User: The target is the phospholipid transport system transporter-binding protein from Nitrosomonadaceae.

Target sequence: MTEDAAKLVLREGGELSVEGSITINNVVAMVGQGIALFDCDDMVIDLTRVTEVDSSAVSMLLEWQREAGRRNCPVRFANIPLNLRSLVQLYGLSELMHVV

Starting minibinder: MEKIKELLKELEKKELLREPKSWKKAYKIFKKKVGPKGLFFFINQQFVQSRDGEESRKILIEILEELINSEVFKKFSKKEQKQLKKILKILKQ

The predicted pose of the binder on its target:
Amino acid sequence: MTEDAAKLVLREGGELSVEGSITINNVVAMVGQGIALFDCDDMVIDLTRVTEVDSSAVSMLLEWQREAGRRNCPVRFANIPLNLRSLVQLYGLSELMHVV
Amino acid sequence: MEKIKELLKELEKKELLREPKSWKKAYKIFKKKVGPKGLFFFINQQFVQSRDGEESRKILIEILEELINSEVFKKFSKKEQKQLKKILKILKQ
Repeated sequence: MTEDAAKLVLREGGELSVEGSITINNVVAMVGQGIALFDCDDMVIDLTRVTEVDSSAVSMLLEWQREAGRRNCPVRFANIPLNLRSLVQLYGLSELMHVV
Repeated sequence: MEKIKELLKELEKKELLREPKSWKKAYKIFKKKVGPKGLFFFINQQFVQSRDGEESRKILIEILEELINSEVFKKFSKKEQKQLKKILKILKQ
């Protein structure tokens, strides 16, 4: 929970970087924090620095896409790491992911 | 597997996933149509959405208590069983 807590880093150009672990311990807070940073321009969410995940991380991506669609602030995911991509594939949800 | 995607689309169109009061009906549909893997996904999805408020948390607690005490719970892996119990603990905090 402490040093493994994820953080969101807003970069120049409007990319949002997700860093650290995304698990049931922090995912609810992470979802809200990400939504608070949505912009009305297209947003790329970079997942390069995501480390540990569980199945709730897939739900975070889906919830972010749902809220982005509601706000007409489309998001796309970049660099989904292998562990998270494997979970997406496990649930048969690859075609629902909006990727770069 | 691919049935989760299609079921999500169907339930979203019927607005059964939007309102917490409809989540018990959605849970029963997932339980019937997609089995343990789909139920595990459903619980994680609703857990993420429980950020919407206290009603969401209370309803998800009720769903989880039913699920954990059901025969289908035995069909989850030990890892999945532990995660479901941990979600319930977090919700009750």

Advisor: All structures and binding outcomes here are computed predictions, not measurements.

User: How does Q83->M rate as a change to the binder?

Advisor: Neutral, by prediction. In binder helix 6, Q83 rests against target I24, while methionine lies against target D54. The exchange brings no clear benefit, so the starting design stays.

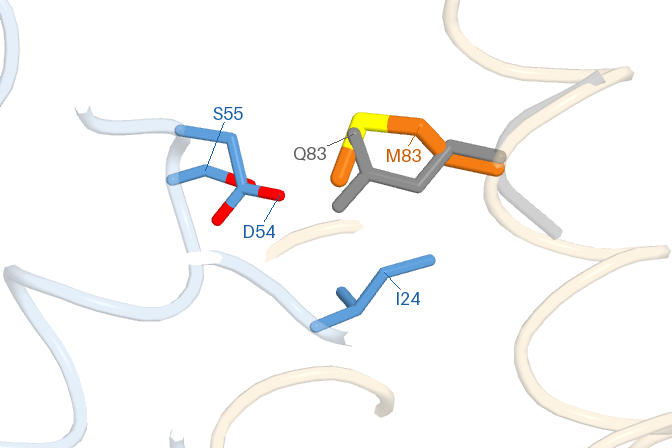
Q83->M, with the old side chain gray, the new one orange, and target I24, D54 and S55 blue. Throughout, dashed lines are the polar contacts of just the one model drawn; some don't hold up in repeat predictions, and the text doesn't count them.

User: Which binds more tightly, the Q45->N variant or the starting design?

Advisor: The variant is predicted to. The shorter amide in helix 3 gives up packing and a side-chain hydrogen bond with target S59, but keeps the backbone bond and adds one to target R66. Binder E12 also gains a salt bridge to R66, so engaging that arginine may explain the improvement. N45 carries forward.

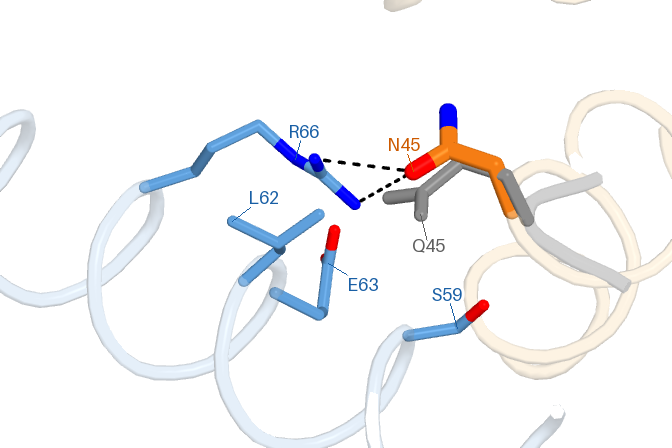
Q45->N beside target S59, L62, E63 and R66.

User: What does I87->L do to binding?

Advisor: Predicted binding holds steady. Both side chains pack from helix 6 against target I24, as suits their similar size and hydrophobicity. I87 stays.

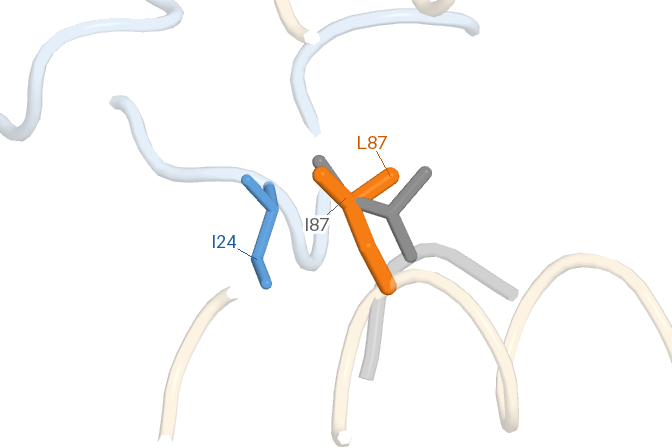
I87->L beside target I24.

User: What is the expected effect of E12->H?

Advisor: It is expected to diminish binding sharply. Glutamate in helix 1 pairs with target R66, whereas histidine finds no lasting partner. The negative charge appears important, and E12 stays.

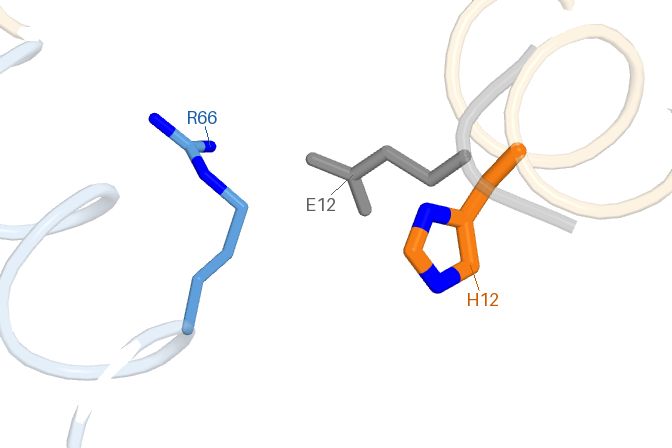
E12->H beside target R66.

User: How would you rate F47->S?

Advisor: Very harmful, by prediction. The ring in helix 3 covers target I24, V27 and V28, but small, polar serine only grazes I24 and V28. That probably leaves a hydrophobic patch poorly covered. F47 stays.

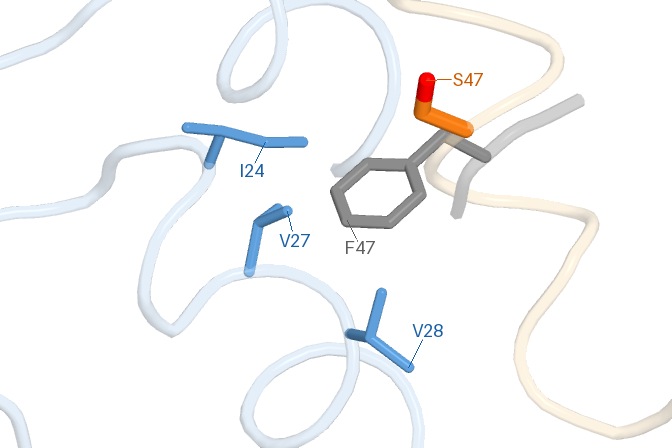
F47->S beside target I24, V27 and V28.

User: Which binds more tightly, E2->D/K5->I/V48->W or the best design so far?

Advisor: The best design so far, by a wide predicted margin, so it stays. Its loop residue E2 skims target G92, K5 in helix 1 pairs with target E95, and V48 in helix 3 nestles among target V27, V31, S59 and E63. The variant cannot be placed reliably, so crowding by tryptophan and the missing salt bridge are only possible causes.

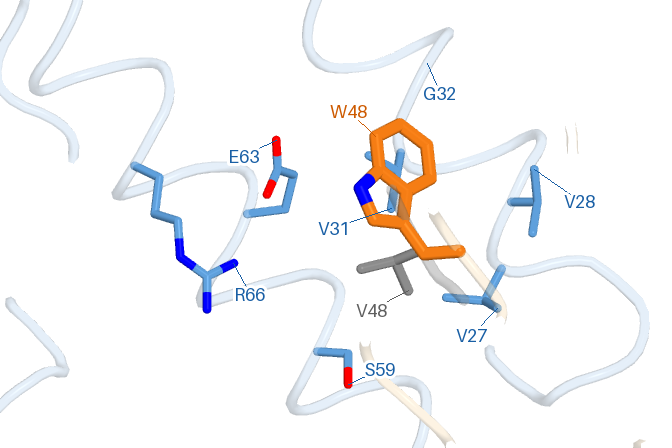
V48->W with nearby target residues, including V27, V31, S59 and E63.

User: What does E2->S/K86->Q do to binding?

Advisor: It strengthens predicted binding, and both replacements carry forward. Serine loses the faint contact with target G92, while glutamine in helix 6 keeps lysine's packing against target I24 and hydrogen bond to N25. These contacts do not explain the gain.

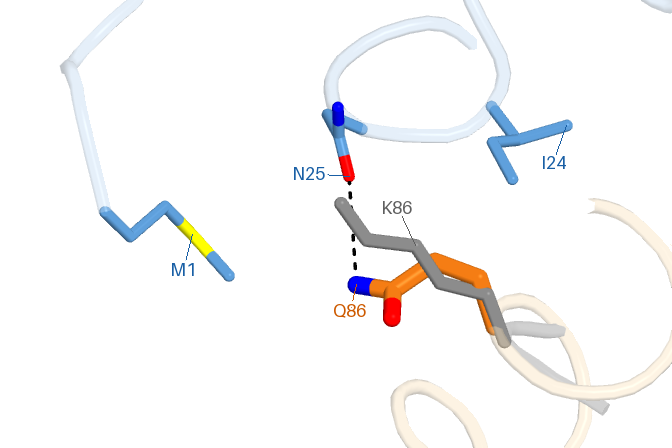
K86->Q beside target M1, I24 and N25.

User: What should I expect from K5->E/F47->D/I90->L?

Advisor: Much weaker predicted binding, with no dependable bound structure, so none is kept. Glutamate could repel target E95, lysine's former partner, and aspartate puts charge where F47 covers hydrophobic residues. In helix 6, I90 touches target I24, and leucine is a milder change, but the effects cannot be separated.

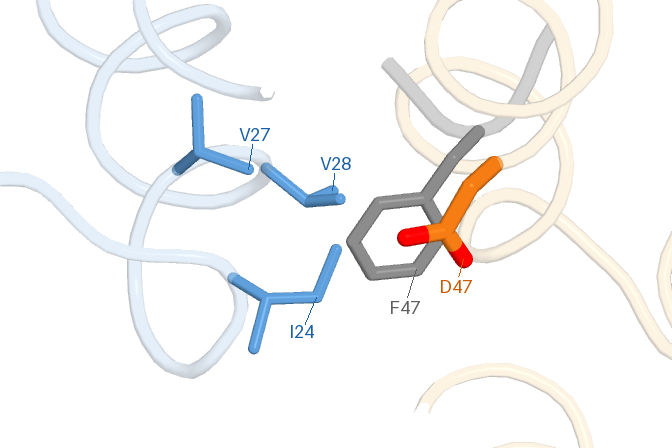
F47->D beside target I24, V27 and V28.

User: How does V72->F/L84->I rate?

Advisor: Most likely neutral, the predictions say. These positions, in helices 5 and 6, make no persistent target contact before or after. Neither replacement is kept.

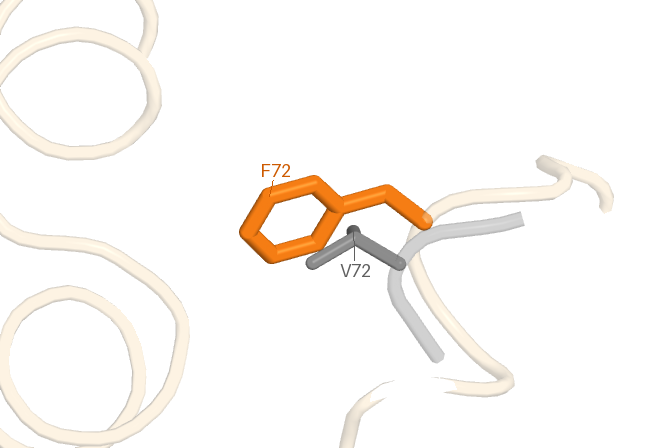
V72->F, with no target residue near enough to draw.

User: Does L8->I/V48->F or the best design so far bind more tightly?

Advisor: The best design so far is predicted to bind far more tightly, and stays. L8 in helix 1 only brushes target L62, L93 and L96, while V48 is closely surrounded. A ring may be too bulky at 48, though the variant's placement is uncertain and I8 could contribute.

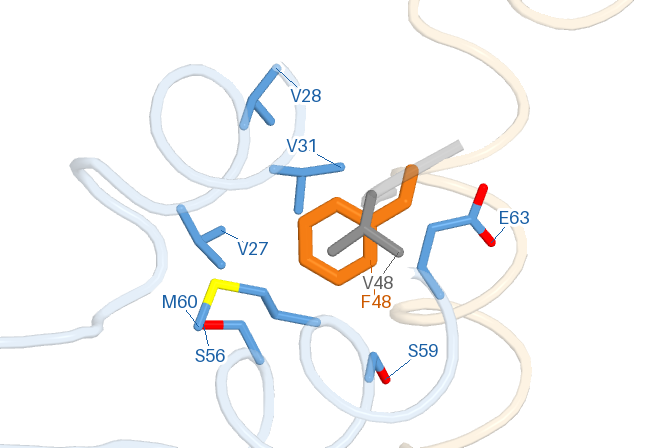
V48->F with nearby target residues, including V27, V31, S59 and E63.

User: What happens to binding with N45->L/V48->I?

Advisor: Modelled binding weakens greatly, so both are dropped. Leucine lies against target L62 but loses the hydrogen bonds to S59 and R66. Isoleucine keeps valine's contacts and adds target M60. Lost polar bonding, extra bulk at 48 or both could be responsible.

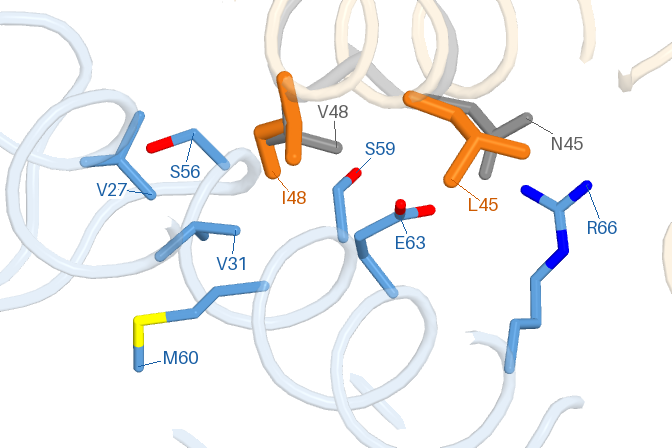
N45->L/V48->I with nearby target residues, including V31, S59, M60 and R66.

User: What is the expected effect of N44->Y/R51->M?

Advisor: Binding is expected to diminish, and neither helix 3 replacement is kept. Tyrosine retains contact with target S55 and S56 and reaches I24. Methionine touches target V28, giving up arginine's packing against V31 and salt bridge to E63. Binder N45 also loses its backbone bond to target S59, and these losses may outweigh the new packing.

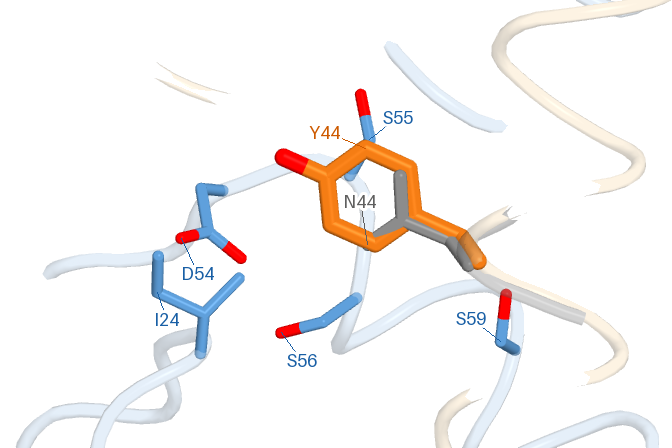
N44->Y beside target I24, D54, S55, S56 and S59.

User: How would you rate F47->I?

Advisor: As very harmful to predicted binding. Isoleucine keeps target I24 but loses V27 and V28. Hydrophobicity alone seems insufficient without the ring's reach, so F47 stays.

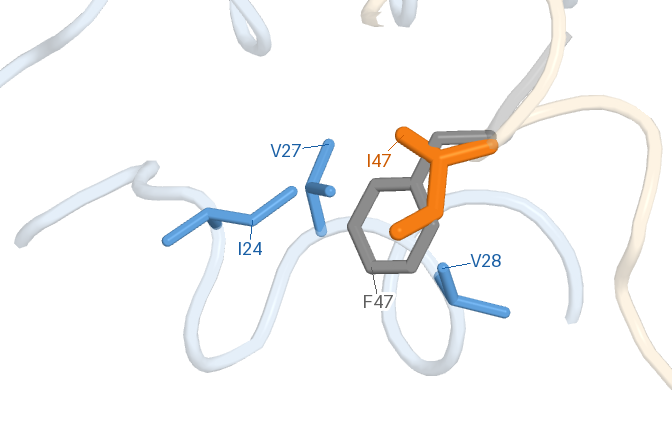
F47->I beside target I24, V27 and V28.

User: Which binds more tightly, Q49->H/R51->L or the best design so far?

Advisor: The best design so far, by a large computed margin, so it stays. In helix 3, Q49 scarcely meets target E63 and R66, and histidine gains a hydrogen bond to E63. However, leucine trades arginine's salt bridge and packing for target V28, and binder V48 loses contact with E63. The new bond apparently cannot compensate.

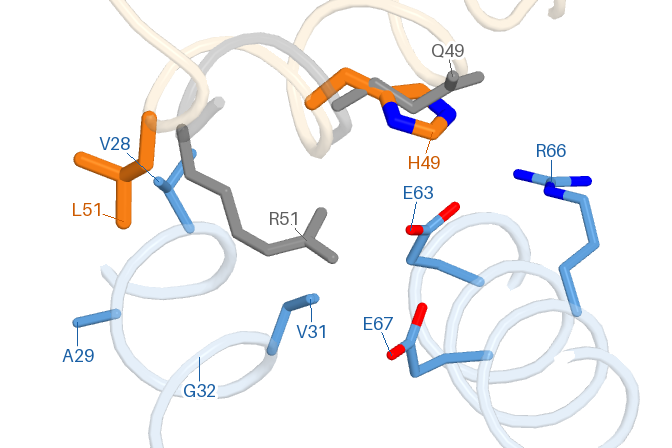
Q49->H/R51->L with nearby target residues, including V28, V31, E63 and R66.

User: What does P36->A/S50->T/D52->E do to binding?

Advisor: It strengthens predicted binding, and all three helix 3 replacements carry forward. Their own contacts do not explain why: position 36 stays off the target, 50 still grazes target V28, and 52 newly approaches the like charge of target E63. Elsewhere, binder S2 gains a hydrogen bond to the backbone of target Y91, and binder N44 a backbone bond to target S59. Alanine and glutamate favor helices more than proline and aspartate do, which might help, but no replacement is isolated.

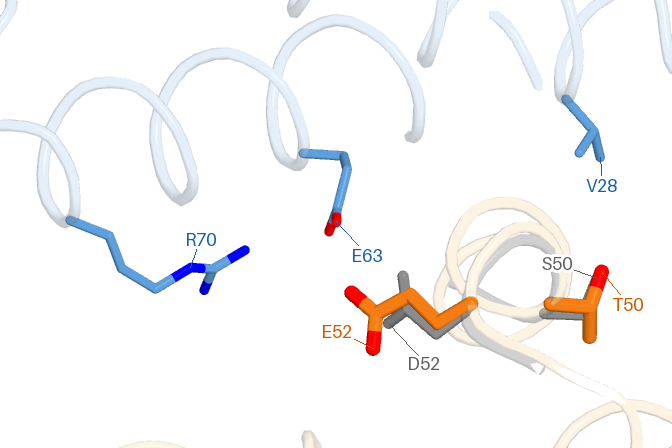
S50->T/D52->E beside target V28, E63 and R70.

User: What should I expect from R18->W/N44->T?

Advisor: Weaker predicted binding, so neither is kept. Tryptophan in the loop removes a like charge near target R70, but makes only glancing contact there. Threonine keeps target S56 and hydrogen bonds to S59, yet loses S55 and the backbone bond. Binder S2 and I90 also lose contacts, so the cost may be spread out.

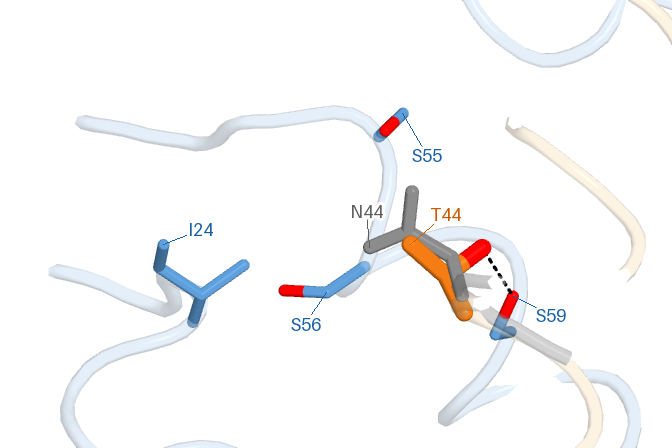
N44->T beside target I24, S55, S56 and S59.

User: Which design is best overall, and what does this target want?

Advisor: The best carries E2->S/P36->A/Q45->N/S50->T/D52->E/K86->Q. It is predicted to bind far better than the start, with a confidently modelled interface.

Final sequence: MSKIKELLKELEKKELLREPKSWKKAYKIFKKKVGAKGLFFFINNQFVQTREGEESRKILIEILEELINSEVFKKFSKKEQKQLKQILKILKQ

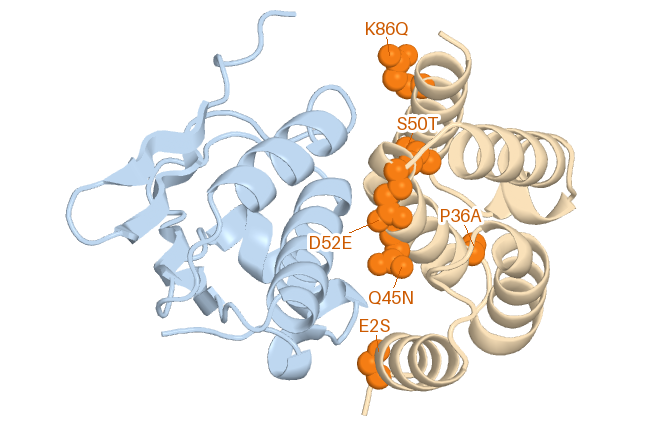
The final complex, with the target pale blue, the binder pale orange and the changed side chains as orange spheres.

The predictions favor an interface built on binder helix 3, with a broad hydrophobic ring at 47 covering target I24, V27 and V28. They also favor asparagine at 45 and glutamate at 12 in helix 1, both engaging target R66. Single replacements support these three choices.

Less certainly, combined replacements point to compact valine at binder position 48, asparagine at 44 against the target's serines, and positive side chains at 51 and 5, facing target E63 and E95 respectively. Binder F41 covers target L62, Y91 and L93 but is untested. Helix 6 rests against target I24 and tolerates methionine at 83 or leucine at 87.

The predictions argue against shrinking binder residue 47, enlarging 48, or trading salt bridges and hydrogen bonds for extra hydrophobic contact.